Researcher: The binder covers a surface of strands and loops on the Immunity protein 40 domain-containing protein of Streptococcus azizii, where acidic side chains lie among hydrophobic ones.

The target sequence is: MELNFLGKGVSLSEIGVNEYVYAWKHVDAVLSEIKKLNLVILGGDVYIEKNHRMTLTYDSWYYNRLYTPSDCKLSIDKARGYIYDYIEKNGDLYYFSFIL

The starting design, a 93-residue helical minibinder, is: METVDELILDFLRDEIDATRELVERGDYESAYKAANFVRYLYRRYEYGIRAFAADFRRQRGFLPDDVSDELYEAFEELKEEADEYIEELEELQ

This is the structural model for those sequences.
């Protein structure tokens, strides 16, 4: 069962996927909740809404470091960096999934 | 280890077959969901493998023995087939 952090996620169930995506404005709060749970973000995917439906952009990131005491913090820093860079380059109309 | 991977592969094959059957029946909404589900499961499997393989490659210089080239190729083929269905079905919107 996928987590809907702070109730801010948009469900992908209408495209058949059991996952939530988050608009740019919710990302910092969601990352804070992930940190509280001491979870590791393995990566994520980028979506955009087209024709009232979430559509995969095929852009993604990966946390390519396994097993370290700092995995939670490092994976959060990686996700934040990717998302902020992505938004700076592409604008703020995108949604982000977090693979835990 | 390979048994779990093979069960996942068989499940994805079944879902691609279901996608094809749904397209043939004209149930494009269900086919779109089934294809996206295949891609989603592949991506979750890939995320785990990529994180593990990257650490292993850093230490050893190659992929772990417990993930065969045959399984990687089979998964990739299913993902590519799912992507083709997704793209085709999105054009029908």
């Amino acid at each position: 069962m996928e987590l809907n952090f702070l109730g801010k996620g948009v469900s992908l169930s209408e495209i058949g996927v059991n996952e939530y995506v988050y608009a740019w404005k919710h990302v910092d709060a969601v990352l804070s909740e992930i940190k509280k749970l001491n979870l590791v973000i393995l990566g994520g995917d980028v979506y955009i809404e087209k024709n009232h439906r979430m559509t995969l952009t095929y852009d993604s990131w990966y946390y390519n470091r396994l097993y370290t005491p700092s995995d939670c913090k490092l994976s959060i820093d990686k996700a934040r960096g990717y998302i902020y860079d992505y938004i700076e380059k592409n604008g703020d109309l995108y949604y982000f999934s977090f693979i835990l | 280890m390979e048994t779990v991977d093979e069960l996942i592969l068989d499940f994805l094959r079944d879902e691609i077959d279901a996608t094809r059957e749904l397209v043939e029946r004209g149930d494009y909404e269900s086919a779109y969901k089934a294809a996206n589900f295949v891609r989603y499961l592949y991506r979750r499997y890939e995320y785990g493998i990529r994180a593990f393989a990257a650490d292993f490659r850093r230490q050893r210089g190659f992929l772990p023995d417990d993930v065969s080239d045959e399984l990687y190729e089979a998964f990739e083929e299913l993902k590519e087939e799912a992507d083709e269905y997704i793209e085709e079905l999105e054009e029908l919107q």

What kind of evidence do we have?

Modeller: The structures and binding outcomes are all computer predictions, not measurements. Each step makes substitutions in the current lead, initially the starting design.

Researcher: R44K+A54P changes binder R44, which salt-bridges target E2 and touches I99 from helix 2, and binder A54, which meets target N64 from helix 3. What happens to binding?

Modeller: It probably stays level, so the lead is unchanged. K44 loses the bridge and only grazes target I99, while P54 brushes target L66. That bridge seems dispensable.

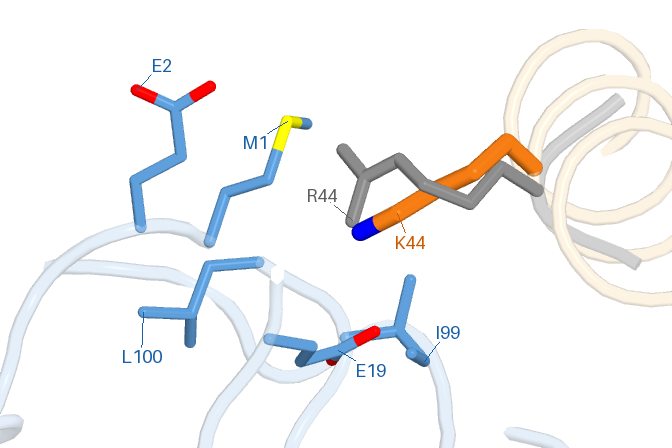
R44K near target E2 and I99, with the old side chain gray, the new one orange and target residues blue. The close-ups each come from a single predicted structure, whose polar contacts are dashed; only those that persist from model to model count as bonds in the text.

Researcher: Binder R39 rests on target L56 and Y58, E46 hydrogen-bonds to target Y62, and E90 grazes target T55. Does R39K+E46W+E90A favour binding or disfavour it?

Modeller: It is predicted to disfavour it, and is dropped. No reliable bound arrangement emerges. Tryptophan may be too bulky beside target Y62, but its effect isn't isolated.

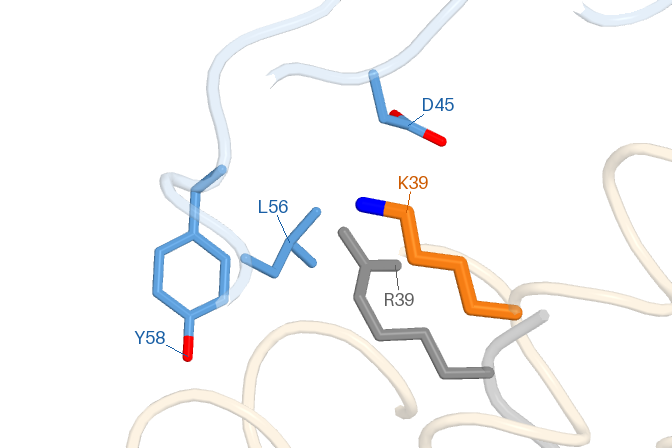
R39K beside target D45, L56 and Y58.

Researcher: Binder Y47 nestles among target L42, Y62 and I99, hydrogen-bonding to D45 and the G44 backbone. Binder R58 bonds to the backbone of target N64. Would Y47F+R58D be worth keeping?

Modeller: Not especially; predicted binding barely changes. F47 keeps the hydrophobic contacts without the hydrogen bonds, and D58 has no lasting partner. The tyrosine's packing may matter more than its hydroxyl.

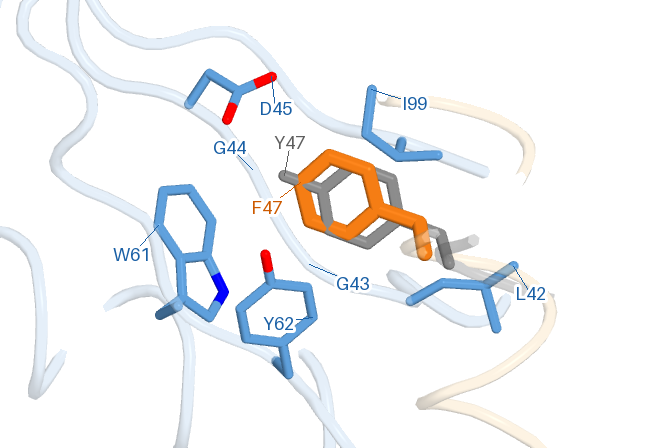
Y47F among target L42, G44, D45, Y62 and I99.

Researcher: A54H+E87D alters the alanine against target N64 and a helix 4 glutamate skimming target Y58. Does the design bind better?

Modeller: No, about the same in the prediction, so the lead stands. H54 meets target L66 and D87 hydrogen-bonds to target Y58, but binder Y47 and F52 each lose some packing, perhaps offsetting the gains.

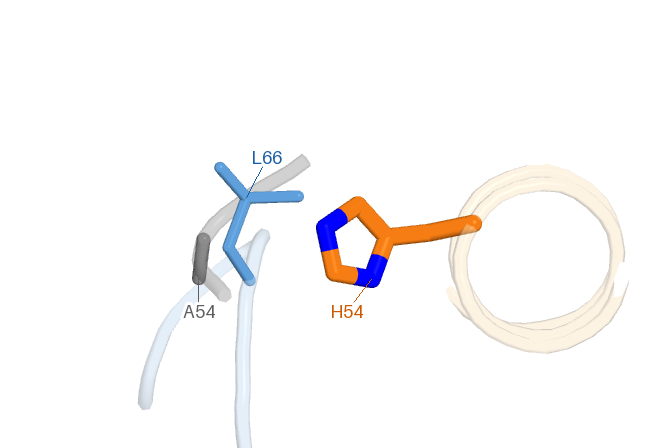
A54H near target L66, with the old binder laid onto the new pose.

Researcher: R44E+E46R+E90D reverses the charges facing target E2 and Y62 and shortens the side chain near target T55. How does binding respond?

Modeller: It probably deteriorates, and the lead stays. The binder's placement is uncertain, though repulsion between its E44 and target E2 is a plausible cause.

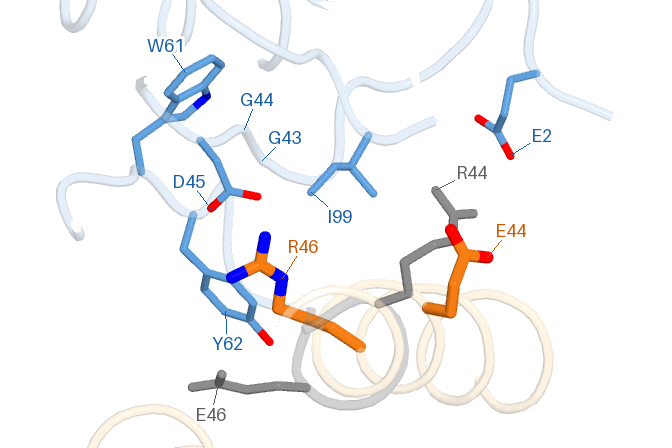
R44E+E46R near target E2, D45, Y62 and I99.

Researcher: On helix 2, E29 salt-bridges target R53, and K33 lies against target I15 and G16. Does E29V+K33F help or hinder?

Modeller: It greatly hinders predicted binding and is discarded. There is no trustworthy pose to inspect. Valine cannot form the bridge and phenylalanine might crowd the target loop, but neither is tested alone.

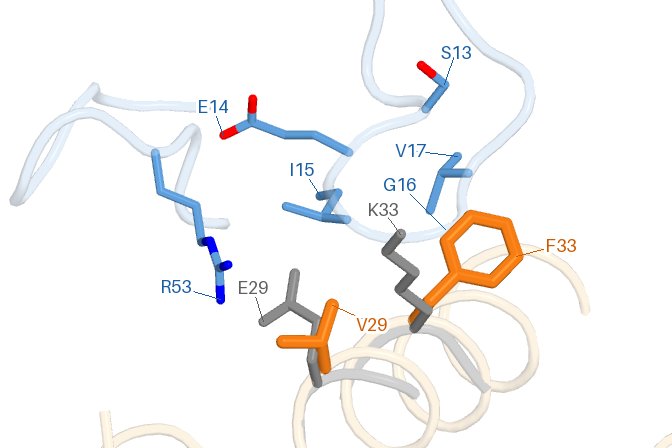
E29V+K33F near target I15, G16 and R53, with the variant laid onto the earlier pose.

Researcher: R39K+E46D+R50K preserves each charge, at position 39 against target L56 and Y58, and at 46 and 50 against target Y62. Is it worth adopting?

Modeller: Not particularly; modelled binding hardly moves. All three keep their partners, including the hydrogen bond from 46. Since lysine is tolerated at 39 here, the earlier R39K+E46W+E90A decline more likely involves its other substitutions.

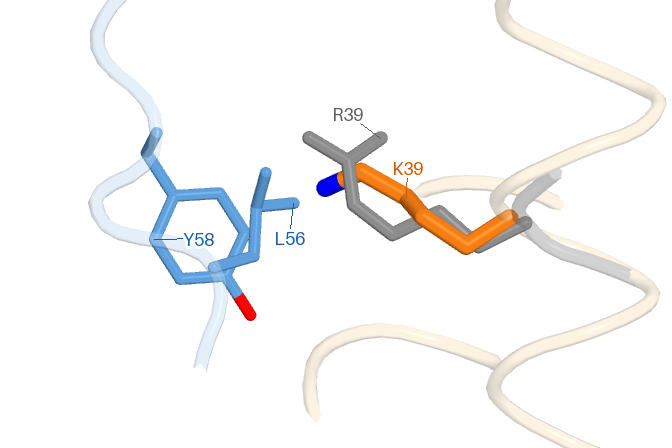
R39K against target L56 and Y58.

Researcher: Binder N36 sits against target I15, and E87 lightly touches target Y58. Is binding better with N36Q+E87M?

Modeller: No, it is predicted to be worse, so neither is kept. Without a dependable pose, the contacts don't explain why.

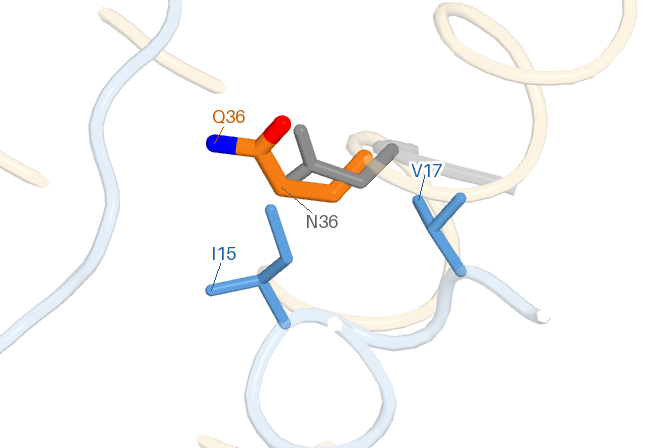
N36Q near target I15 and V17, with the variant laid onto the earlier pose.

Researcher: R39A+R44T+E90M replaces the arginine on target L56 and Y58, the arginine bridging target E2, and the glutamate near target T55. What happens?

Modeller: Binding probably weakens, leaving the lead in place. The complex is unresolved, but removing two long cationic side chains could cost both packing and attraction to this acidic surface.

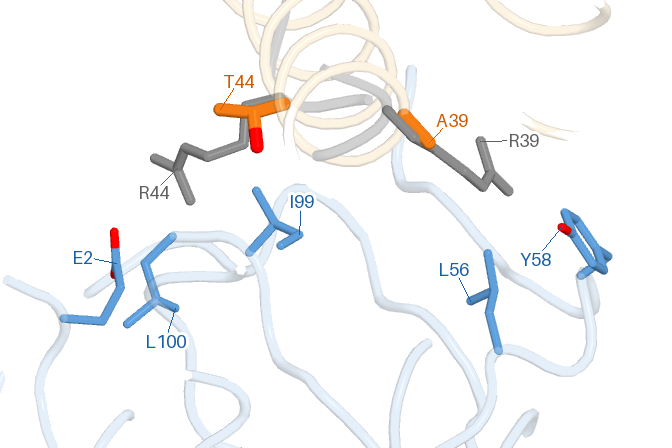
R39A+R44T near target E2, L56, Y58 and I99.

Researcher: D55A+E87W removes a helix 3 aspartate resting on target L66 and the glutamate skimming target Y58. Is that favourable or unfavourable?

Modeller: Strongly favourable in the prediction, and this becomes the current lead. W87 hydrogen-bonds to target Y58, while A55 has no stable contact. The binder shifts: R39 also bonds to target Y58, Y40 switches its hydrogen bond from target E2 to E19, and E29 loses its bridge. An indole may suit the target tyrosine, and shedding two negative charges may ease repulsion, but the credit can't be divided.

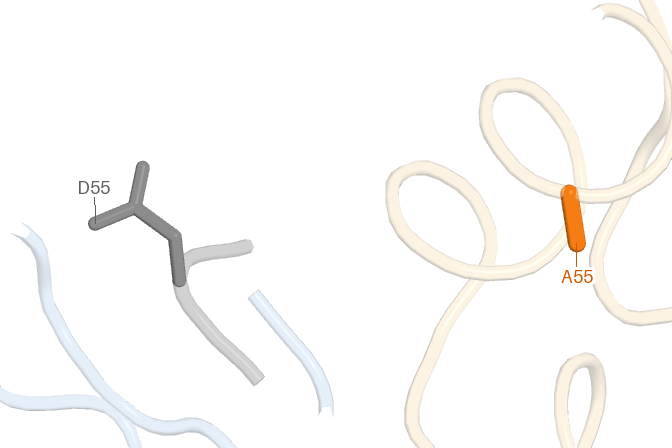
D55A, with the old binder laid onto the new pose and no target residue close enough to draw.

Researcher: In this lead, R39 bonds to target Y58, and Y47 to target G44 and D45. Would R39Y+Y47L be worth carrying forward?

Modeller: No, expected binding declines sharply. Y39 keeps its packing but bonds to target D45 instead, and L47 touches target L42, Y62 and I99 without hydrogen bonds. Binder N36 and Y40 lose bonds too. Losing arginine's charge and its Y58 bond may contribute, though either substitution could be responsible.

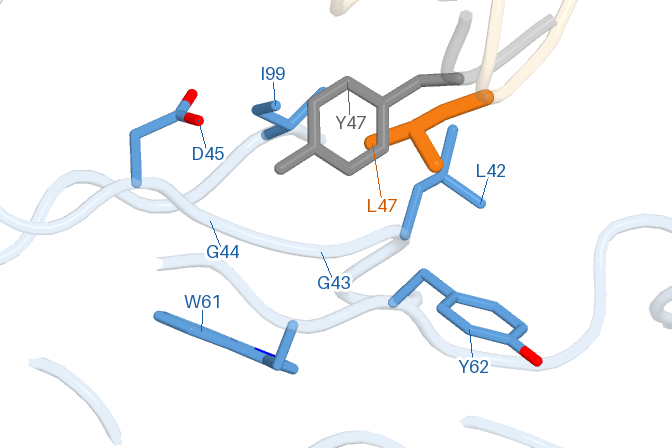
Y47L among target L42, D45, Y62 and I99.

Researcher: Binder Y32 contacts target I15 and R53, K33 lines target E14 to G16, and R43 salt-bridges target D45. Does Y32F+K33L+R43E bind better?

Modeller: No, far worse by prediction, and it is set aside. No convincing pose appears. Glutamate at 43 would plausibly repel target D45, although the other substitutions may also matter.

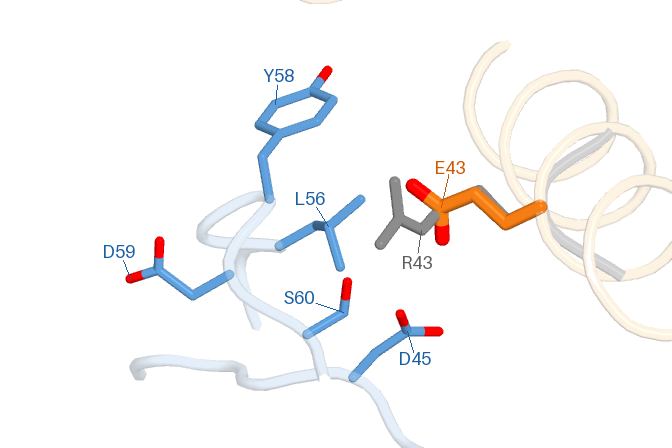
R43E near target D45, L56 and S60, with the variant laid onto the earlier pose.

Researcher: R39D+Y40N+E90L changes the arginine on target Y58, the tyrosine on target V17 and E19, and the glutamate grazing target R53 and T55. What becomes of binding?

Modeller: It probably deteriorates greatly, so the lead holds. The new contacts are uncertain; the shorter residues at 39 and 40 may fail to reach their partners, and aspartate adds negative charge near an acidic patch.

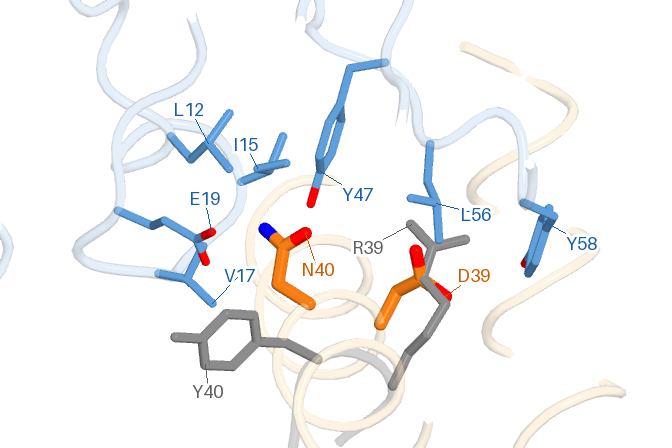
R39D+Y40N near target V17, E19, L56 and Y58, with the variant laid onto the earlier pose.

Researcher: Binder F37 brushes target G16 and V17, Y47 still bonds to target G44 and D45, and A54 now lacks a steady partner. Does F37S+Y47L+A54R favour binding or disfavour it?

Modeller: It favours predicted binding, and all three join the current lead. S37 remains peripheral, L47 rests on target I99, and R54 bonds to the backbone of target L100. Binder R43 gains bonds to the target backbone at G44 and W61, possibly using room the tyrosine vacates. Those also appear with R39Y+Y47L, so they don't guarantee improvement, and R39Y now looks the likelier culprit there.

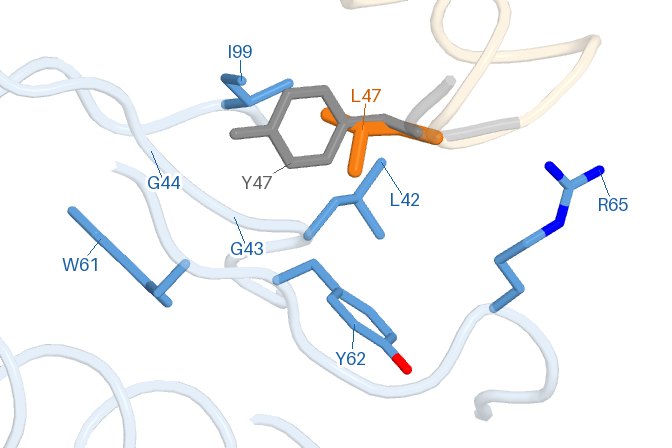
Y47L near target G44, W61, Y62 and I99.

Researcher: Neither F52 nor A55, on binder helix 3, holds a steady target contact. Would F52M+A55Q be worth keeping?

Modeller: No, computed binding falls steeply. M52 stays unengaged and Q55 reaches target Y67, but the binder shifts, losing the R39 bond to target Y58 and an R44 bridge to target D45. The new contacts apparently don't compensate.

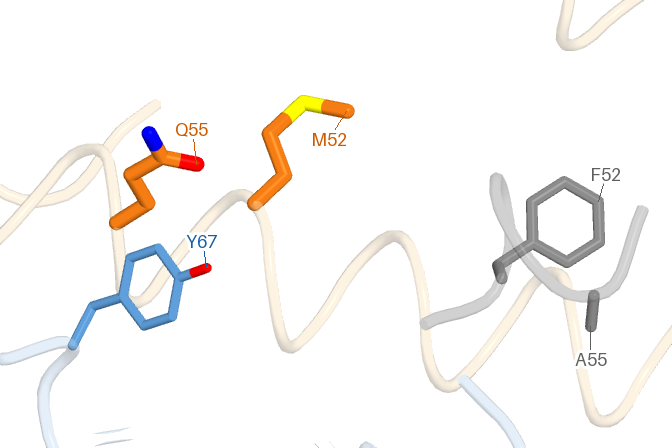
F52M+A55Q near target Y67, with the old binder laid onto the new pose.

Researcher: Binder R39 and D83, on helices 2 and 4, both touch and hydrogen-bond to target Y58. Is binding better with R39Y+D83K?

Modeller: No, it is predicted to be much worse, and the lead is retained. Both replacements still touch target Y58, but neither bonds to it, suggesting that packing alone is insufficient there.

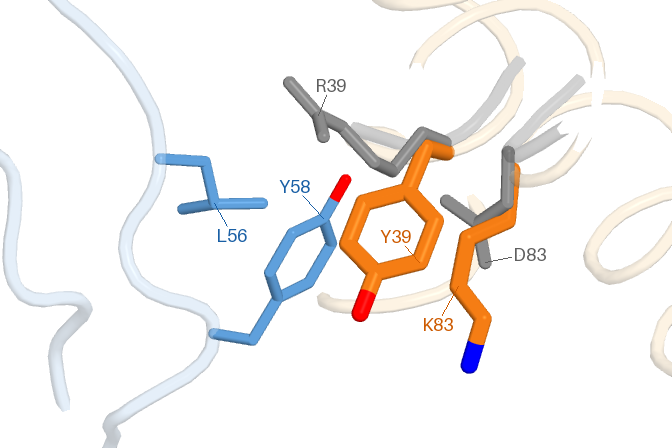
R39Y+D83K beside target L56 and Y58.

Researcher: Which design is best overall?

Modeller: The one carrying F37S+Y47L+A54R+D55A+W87 in place of E87, predicted to bind far better than the start: METVDELILDFLRDEIDATRELVERGDYESAYKAANSVRYLYRRYELGIRAFARAFRRQRGFLPDDVSDELYEAFEELKEEADEYIWELEELQ

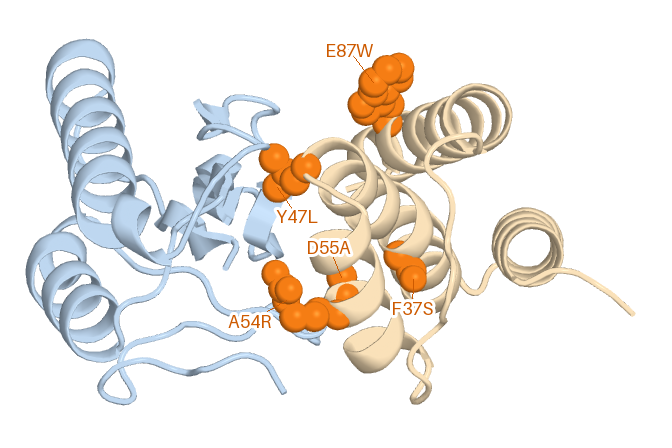
The final complex, with the target pale blue, the binder pale orange and side chains differing from the start as orange spheres.

Researcher: What does this target want from a binder?

Modeller: The predictions favour a cationic face on helix 2, with R43 and R44 pairing with target D45, and R44 also with target E19. They favour packing plus hydrogen bonds around target Y58, from binder R39, D83 and W87. Aromatic Y32 and Y40, long K33 and polar N36 cover the target loop from E14 to E19. Position 47 suits a hydrophobic side chain without needing a hydroxyl, while long polar residues at 54, 58 and 59 reach the target's termini and that same loop.

They disfavour acids at binder 39, 43 or 44, tyrosine at 39, hydrophobic replacements at 33, and glutamine in place of alanine at 55. Each of those comes from combined substitutions, so the individual preferences remain inferences.